# Editing a nanobody against a bacterial nucleotidyl transferase domain

The target was a bacterial polymerase nucleotidyl transferase domain-containing protein.

Target sequence: MIMLIEKNKTHLEELCKKYHVQKLELFGSAVTNNFDPANSDLDFLVQFQPLNQGELFAFYFDFLNDLRSLFGLKIDLITLESVNNPHLKIAIAPQRKTLYAA

Starting nanobody, numbered sequentially along its chain: QVQLQESGGGLVQPGGSLRLSCSASGSTSNIEATGWYRQALGKQRELVANIFSDGRTYYIDSVKGRFTISRDNAKNMVYLQMNSLKPEDTAVYFCNAMKRKSPYLSSFEQYWGQGTQVTVSS

Backbone model:
């Protein structure tokens, strides 16, 4: 899984700049030994730079669609505003990898 | 799981008006925003306007002051009033709903209507 991300790292960074991403992390099965390309999602946690709310959702879905095109896989994209939920932080905190930081 | 149906499109002269309607049915809980996108021939679909669950609205610059989005929660309807129409507004207009996947995650899914044609031509 890491090799697929490394092959596309330049394009991934271009997408992150295009959509004003502050930080992008990989989590879930892609950072564990459990990834199955046929059945697993590629799970990202994204923090955007400050945007007005109308732009945020447009950027969210455009970024999600471009990630799907870049990797050719099912993508689950979670925004960091849910990270303030303590149940979510516990579930994803142990195994995350930073892919981009502005 | 959310079904959206647009109506109200048509042919109108420049300067004219149209009102688009979008009805929502099915599992409409957890909708964060409903709005309108448009796609002109040969172009990518673009956002036009959104109305959020808390009542805030957003418009792209090219339609501000001419278009008004509104909602009737009792009827599960969202409207786009389009005034002072220009030829560049010609497009298929799609209703869109953004639904939160769960109350605990900021992860979303979109639902689309089939589109309604708006043509502004002299």
């Amino acid at each position: 899984m890491i090799m697929l991300i490394e092959k596309n790292k330049t394009h991934l960074e271009e997408l992150c700049k295009k959509y004003h991403v502050q930080k992008l992390e990989l989590f879930g099965s892609a950072v564990t030994n459990n990834f199955d390309p046929a059945n697993s999602d590629l799970d990202f946690l994204v923090q955007f730079q400050p945007l007005n709310q109308g732009e945020l959702f447009a950027f969210y879905f455009d970024f999600l669609n471009d990630l799907r095109s870049l990797f050719g896989l099912k993508i689950d994209l979670i925004t960091l505003e849910s990270v303030n939920n303590p149940h979510l932080k516990i579930a994803i905190a142990p195994q995350r990898k930073t892919l981009y930081a502005a | 799981q959310v079904q959206l149906q647009e109506s109200g499109g048509g042919l109108v002269q420049p300067g004219g008006s149209l009102r688009l309607s979008c009805s929502a049915s099915g599992s409409t809980s957890n909708i964060e925003a409903t709005g309108w996108y448009r796609q002109a021939l040969g172009k990518q679909r673009e956002l036009v306007a959104n109305i959020f669950s808390d009542g805030r609205t957003y418009y792209i610059d090219s339609v501000k002051g001419r278009f008004t989005i509104s909602r009737d929660n009792a009827k599960n309807m969202v409207y786009l009033q389009m005034n002072s129409l220009k030829p560049e507004d010609t497009a298929v207009y799609f209703c869109n709903a953004m639904k939160r996947k769960s109350p605990y995650l900021s992860s979303f899914e979109q639902y689309w209507g089939q589109g309604t044609q708006v043509t502004v031509s002299s």

Every structure and outcome here reflects a computed view of the interface, not a laboratory measurement.

## 1. R56L and Y58F

Once R56L and Y58F were introduced into the binder's CDR2, the predicted interaction weakened. R56 had hydrogen-bonded to target Q53, while Y58 had rested against target G54 near the start of a helix. Leucine cannot form that side-chain bond, and phenylalanine lacks tyrosine's hydroxyl. The mutant could not be placed reliably, leaving the cause open, and the starting design remained the running best.

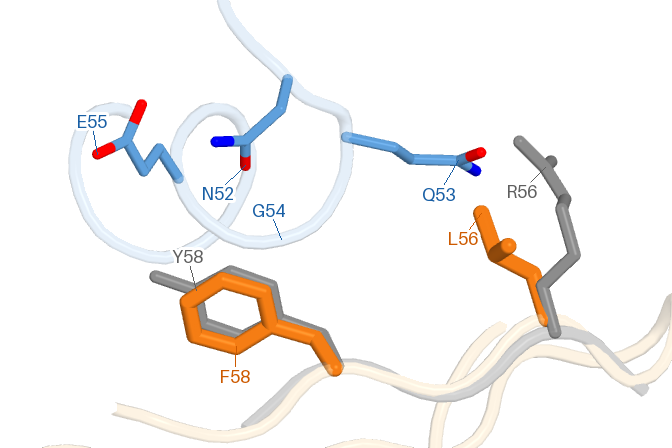
R56L and Y58F overlaid on the earlier pose near target N52, Q53, G54 and E55, with old side chains gray, new ones orange and target residues blue. Each close-up shows one of several predicted models, with close polar atoms joined by dashes; the text counts only contacts that most of the models share.

## 2. R56N and L105I

As a variant of the running best, R56N with L105I was predicted to bind about equally well, and was not kept. The shorter asparagine only grazed target Q53. In CDR3, isoleucine retained leucine's packing against target I78 but lost target L88, suggesting that neither this contact nor arginine's hydrogen bond was essential.

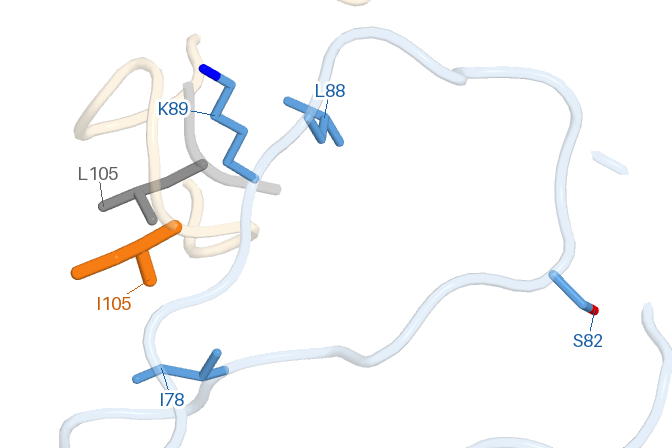
L105I beside target I78, S82, L88 and K89.

## 3. Y58W and F108I

In this model, Y58W with F108I appeared to leave the binder worse at binding, and was dropped. F108 in CDR3 had nestled against target F57, Y60 and F61, with a backbone hydrogen bond to Y60. Isoleucine offers this aromatic patch no flat ring, while tryptophan adds bulk where Y58 met target G54. Either could have hurt, but no dependable pose emerged.

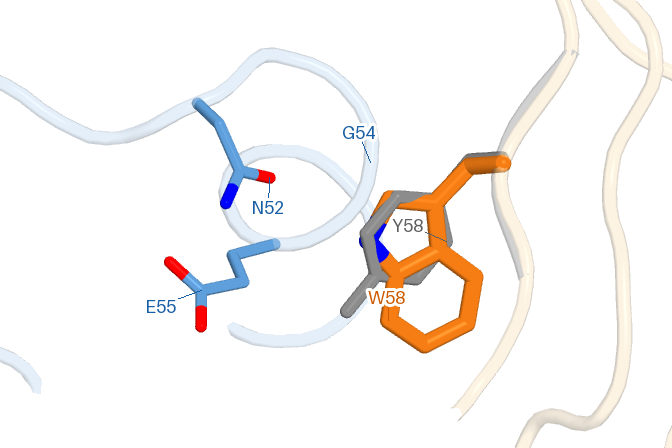
Y58W overlaid on the earlier pose near target N52, G54 and E55.

## 4. Y58W and Q110D

The predicted outcome of Y58W with Q110D for target engagement was a loss, so the running best stood. Q110 in CDR3 had lain against target F61, and aspartate is shorter and charged, plausibly a poor neighbour for that ring. However, tryptophan was again present opposite target G54, and the mutant's position was too uncertain to separate the two effects.

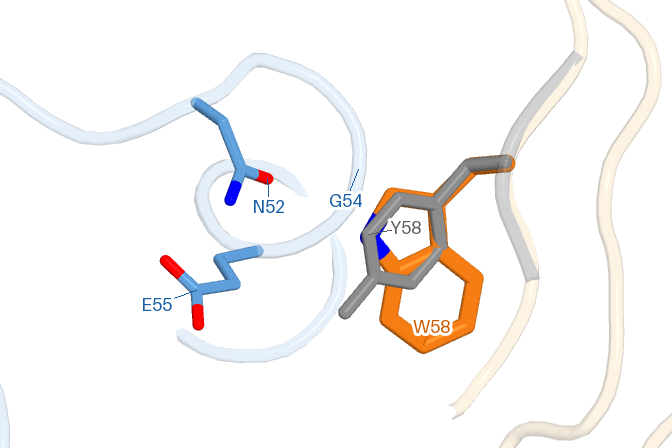
Y58W superimposed on the earlier pose beside target N52, G54 and E55.

## 5. S106N and S107I

Once S106N and S107I were introduced into CDR3, the predicted interaction strengthened, making this the running best. N106 preserved serine's backbone pairing with T79 on a target strand. It gave up contact with target E81, but hydrogen-bonded to the backbones of target T79 and S82 and packed against T79, S82 and V83.

I107 traded serine's hydrogen bonds to target D76 and L77 for packing against D76 and I78, and binder K101 lost its salt bridge to D76. A closer fit along the strand may have outweighed these polar losses, though neither edit was tested alone.

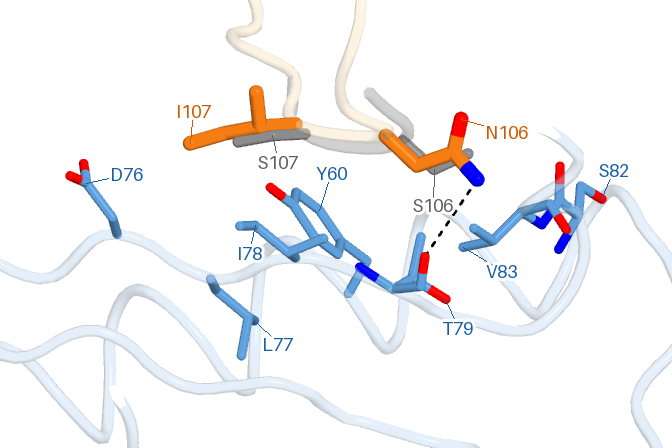
S106N and S107I among target D76, L77, I78, T79, S82 and V83.

## 6. N106L and Q110L

As a variant of the running best, N106L with Q110L was predicted to be a far weaker binder, and was discarded. Leucine resembles asparagine in size but lacks the amide that could bond to the target backbone around T79 and S82. The other leucine removed the amide beside target F61. With no trustworthy pose, these remained only possible causes.

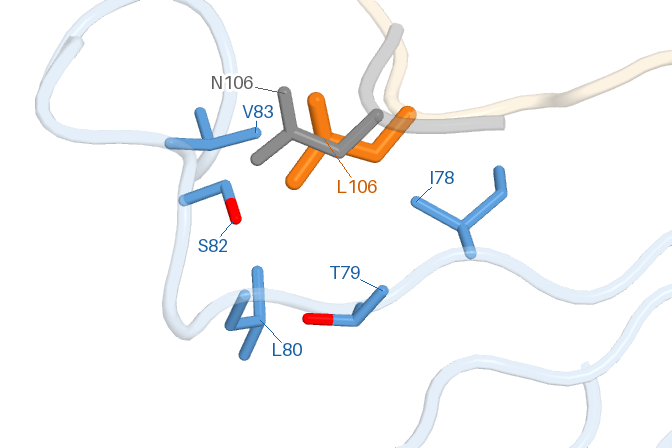
N106L near target I78, T79, L80, S82 and V83.

## 7. R56F and F108V

In this model, R56F with F108V appeared to leave the binder much worse at binding, and the running best stayed. Phenylalanine could not reproduce arginine's hydrogen bond to target Q53, and valine is much smaller than the ring that had spanned target F57, Y60 and F61. No reliable placement was found. Since position 56 had already tolerated a replacement, losing F108 seemed the likelier cause.

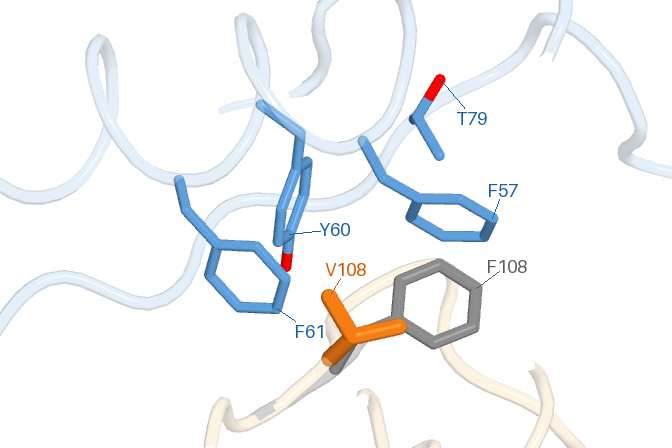
F108V overlaid on the earlier pose near target F57, Y60, F61 and T79.

## 8. A33G and M98F

The predicted outcome of A33G with M98F was an improvement in engagement, and both edits were carried forward. Position 33 in CDR1 had no stable target contact before or after. In CDR3, F98 touched the same target residues as methionine had, F57 and F61. A rigid ring may fit these aromatics better than a flexible chain, although glycine could also have helped by changing the loop's shape.

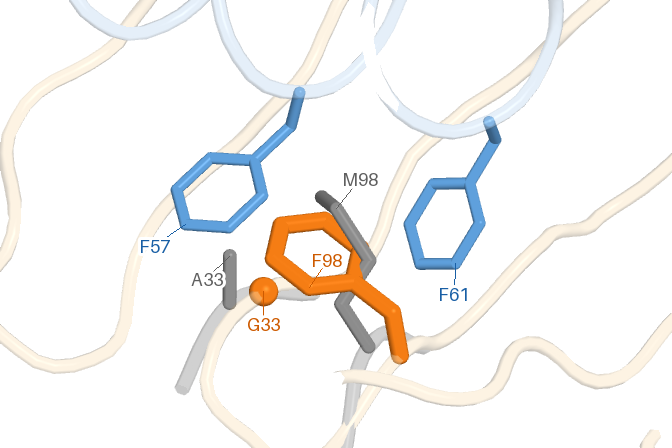
M98F and A33G shown with target F57 and F61.

## 9. Y58R and I107S

Once Y58R and I107S were introduced, the predicted interaction weakened sharply, and neither was kept. Y58 had been packing against target N52 and G54, and I107 against target D76. Arginine replaced a flat ring with a flexible, charged chain, while restoring serine removed nonpolar bulk beside the strand. Both might have loosened the fit, but the model settled on no convincing pose.

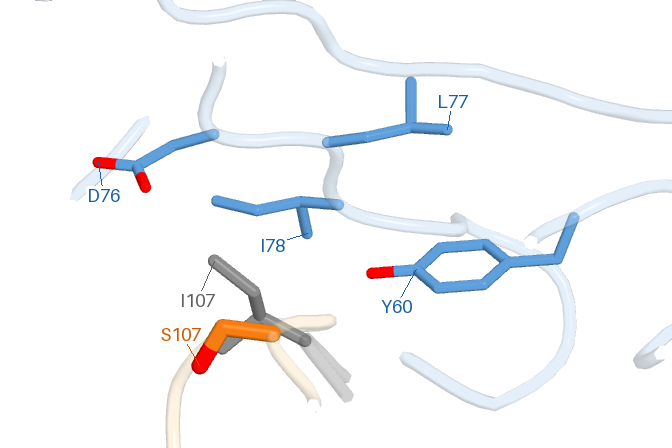
I107S overlaid on the earlier pose near target Y60, D76, L77 and I78.

## 10. E109V and Q110W

As a variant of the running best, E109V with Q110W was predicted to bind far more weakly, and was set aside. In CDR3, E109 had only brushed target F61, whereas Q110 had packed against it. Nonpolar replacements might seem suited to a phenylalanine, but tryptophan needs considerable room and valine can alter backbone preferences. The mutant's pose was too uncertain to test either idea.

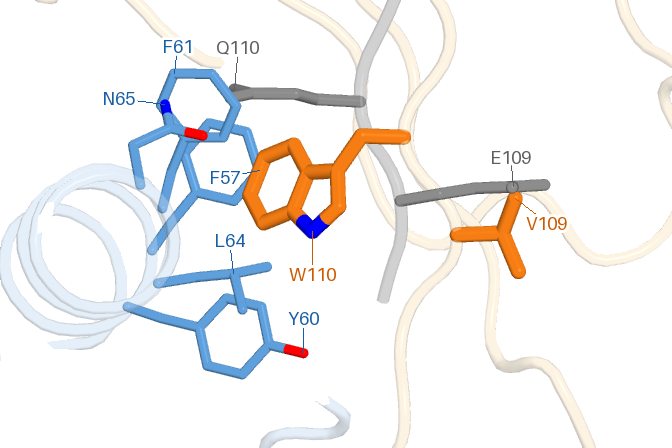
E109V and Q110W near target F57, Y60, F61, L64 and N65.

## 11. R56Y and Y58F

In this model, R56Y with Y58F appeared to leave the binder no better or worse at binding, so the running best stood. Where R56 now only skimmed target Q53, tyrosine packed against it and hydrogen-bonded to target N52. F58 kept target N52 and G54 and added E55, while binder N50 bonded to the G54 backbone. The extra contacts brought no evident gain, but the hydroxyl at 58 seemed dispensable here.

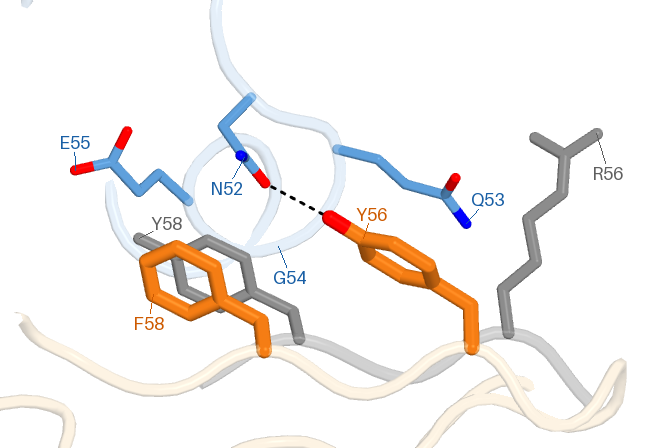
R56Y and Y58F beside target N52, Q53, G54 and E55.

## 12. F52Q and D54R

The predicted outcome of F52Q with D54R in CDR2 was essentially no change, and the mutant was not adopted. Glutamine exchanged the ring's packing against target Q53, G54 and F57 for a hydrogen bond to the Q53 backbone. Binder position 54, previously without a lasting contact, just reached target N84.

Elsewhere, binder E32, Y58 and N106 gained hydrogen bonds to target N84, E55 and E81, respectively, while L105 lost target L88 and N106 lost target S82. These changes may have cancelled out.

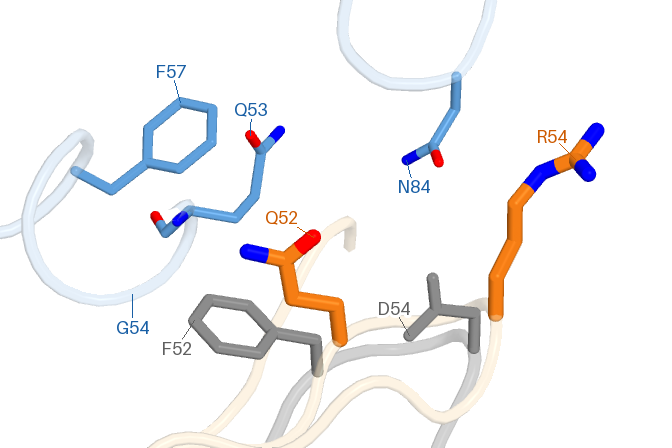
F52Q and D54R with target Q53, G54, F57 and N84.

## 13. F52L and Q110W

Once F52L and Q110W were introduced, the predicted interaction weakened greatly, leaving the running best in place. Leucine offered a smaller surface to target Q53, G54 and F57, and tryptophan again replaced the glutamine on target F61. No credible pose resulted. Because the ring at binder position 52 had seemed replaceable, suspicion fell mainly on Q110W.

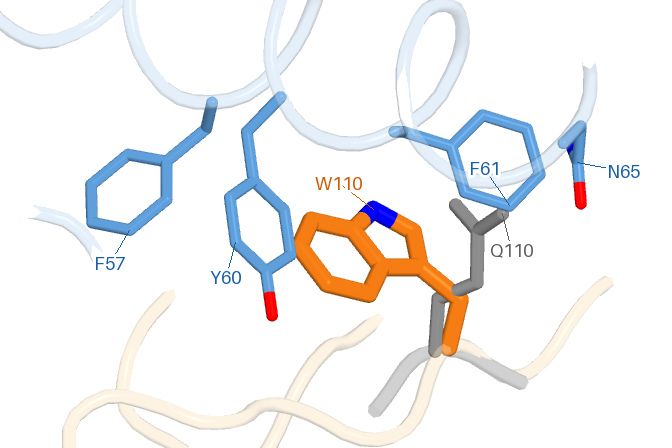
Q110W near target F57, Y60, F61 and N65.

## 14. F98W and F108I

As a variant of the running best, F98W with F108I was predicted to be a much weaker binder, and was dropped. Both phenylalanines had pressed against target F57 and F61, with F108 also meeting Y60. Enlarging one and shrinking the other may have spoiled their shared fit, although the mutant could not be positioned with confidence.

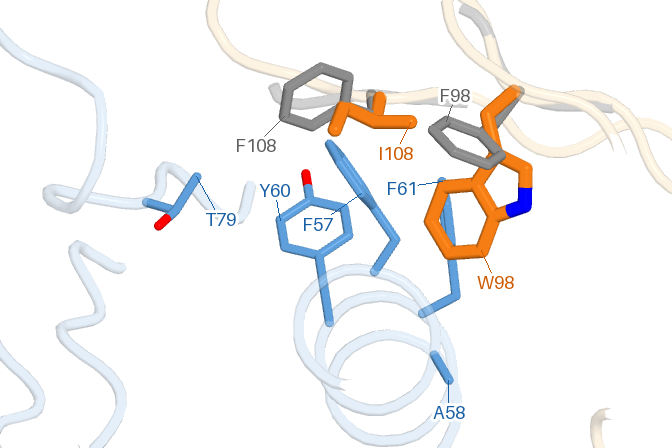
F98W and F108I overlaid on the earlier pose near target F57, A58, Y60, F61 and T79.

## 15. Y58D and I107P

In this model, Y58D with I107P appeared to leave the binder far worse at binding, and neither edit was retained. Aspartate removed the ring from target N52 and G54 and put negative charge near target E55. Proline replaced the isoleucine on target D76 and could have distorted the neighbouring backbone pairing with target T79. No reliable pose was available to confirm this.

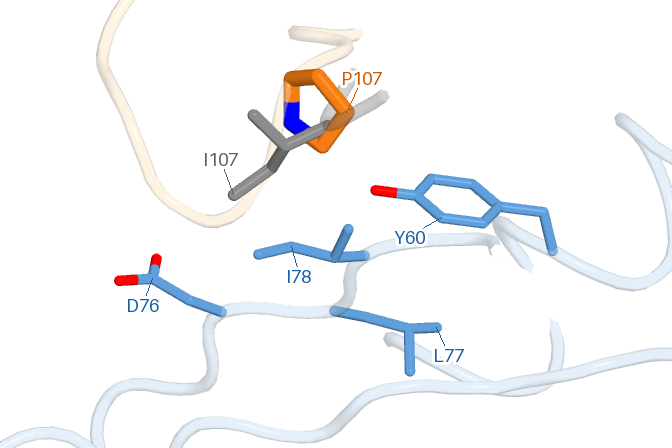
I107P overlaid on the earlier pose near target Y60, D76, L77 and I78.

## 16. Y58N and L105I

The predicted outcome of Y58N with L105I was a loss of engagement, so the running best stayed. N58 kept target G54 but lost N52, and I105 kept target I78 but lost L88. Binder R100 picked up L88, while N106 lost its bond to the target S82 backbone. L105I had been tolerated in an earlier design, which pointed tentatively to the missing ring at 58.

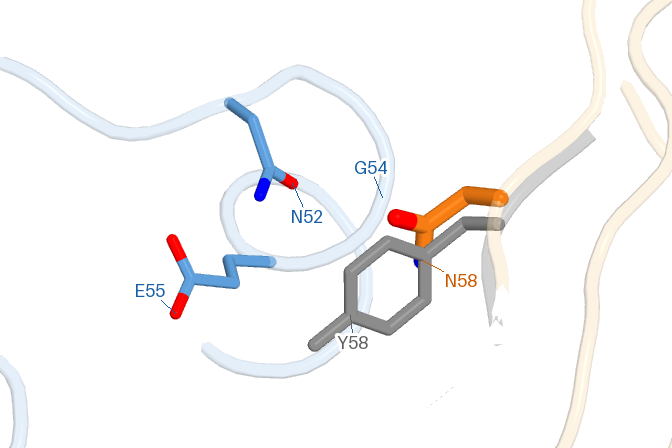
Y58N beside target N52, G54 and E55.

## 17. F52V and R56S

Once F52V and R56S were introduced, the predicted interaction strengthened greatly, and the mutant became the running best. Valine retained packing against target Q53 and F57 but no longer touched G54. Serine hydrogen-bonded to the target G54 backbone, where arginine had only grazed Q53. Binder N50 also bonded to and packed against G54, and binder D54 met target Q53. Together, the smaller side chains may have let CDR2 settle closer to the helix.

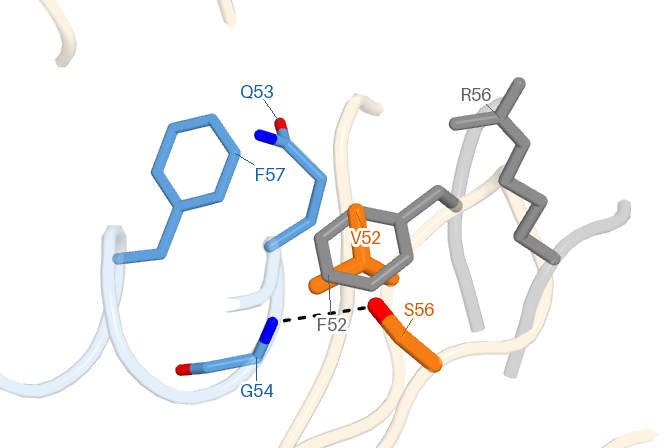
F52V and R56S beside target Q53, G54 and F57.

## The resulting design

The best design overall carried A33G, F52V, R56S, M98F, S106N and S107I. It was predicted to bind far better than the start, with a confidently modelled interface.

Final sequence: QVQLQESGGGLVQPGGSLRLSCSASGSTSNIEGTGWYRQALGKQRELVANIVSDGSTYYIDSVKGRFTISRDNAKNMVYLQMNSLKPEDTAVYFCNAFKRKSPYLNIFEQYWGQGTQVTVSS

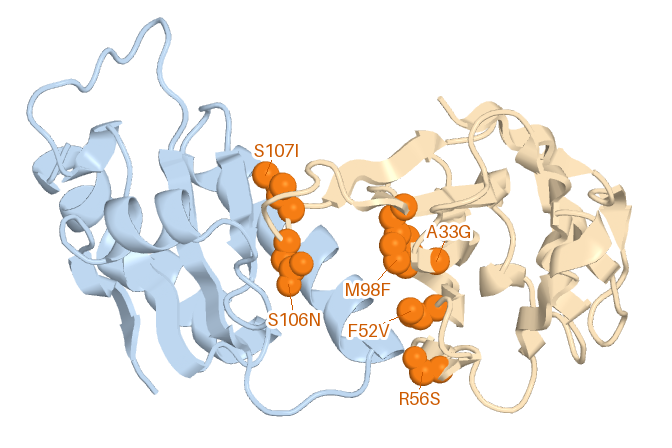
The whole final complex, with the target pale blue, the binder pale orange and side chains that differ from the start as orange spheres.

## What this target wants from a binder

The predictions favor phenylalanines at binder positions 98 and 108 against the target's aromatic patch of F57, Y60 and F61, with Q110 alongside F61. Along the target strand, they favor N106 pairing its backbone with T79, flanked by nonpolar L105 on I78 and L88 and I107 on D76. In CDR2, they favor compact V52 on target Q53 and F57, small polar S56 and N50 bonding to the G54 backbone, and a tyrosine-sized ring at 58, which finally covered target G54, E55, A58 and F59.

The changes to avoid are shrinking F108, replacing Q110 with aspartate, leucine or tryptophan, putting tryptophan or a non-aromatic polar residue at 58, and using leucine at 106 or proline at 107. Since every edit came paired with another, these preferences remain inferences about individual positions.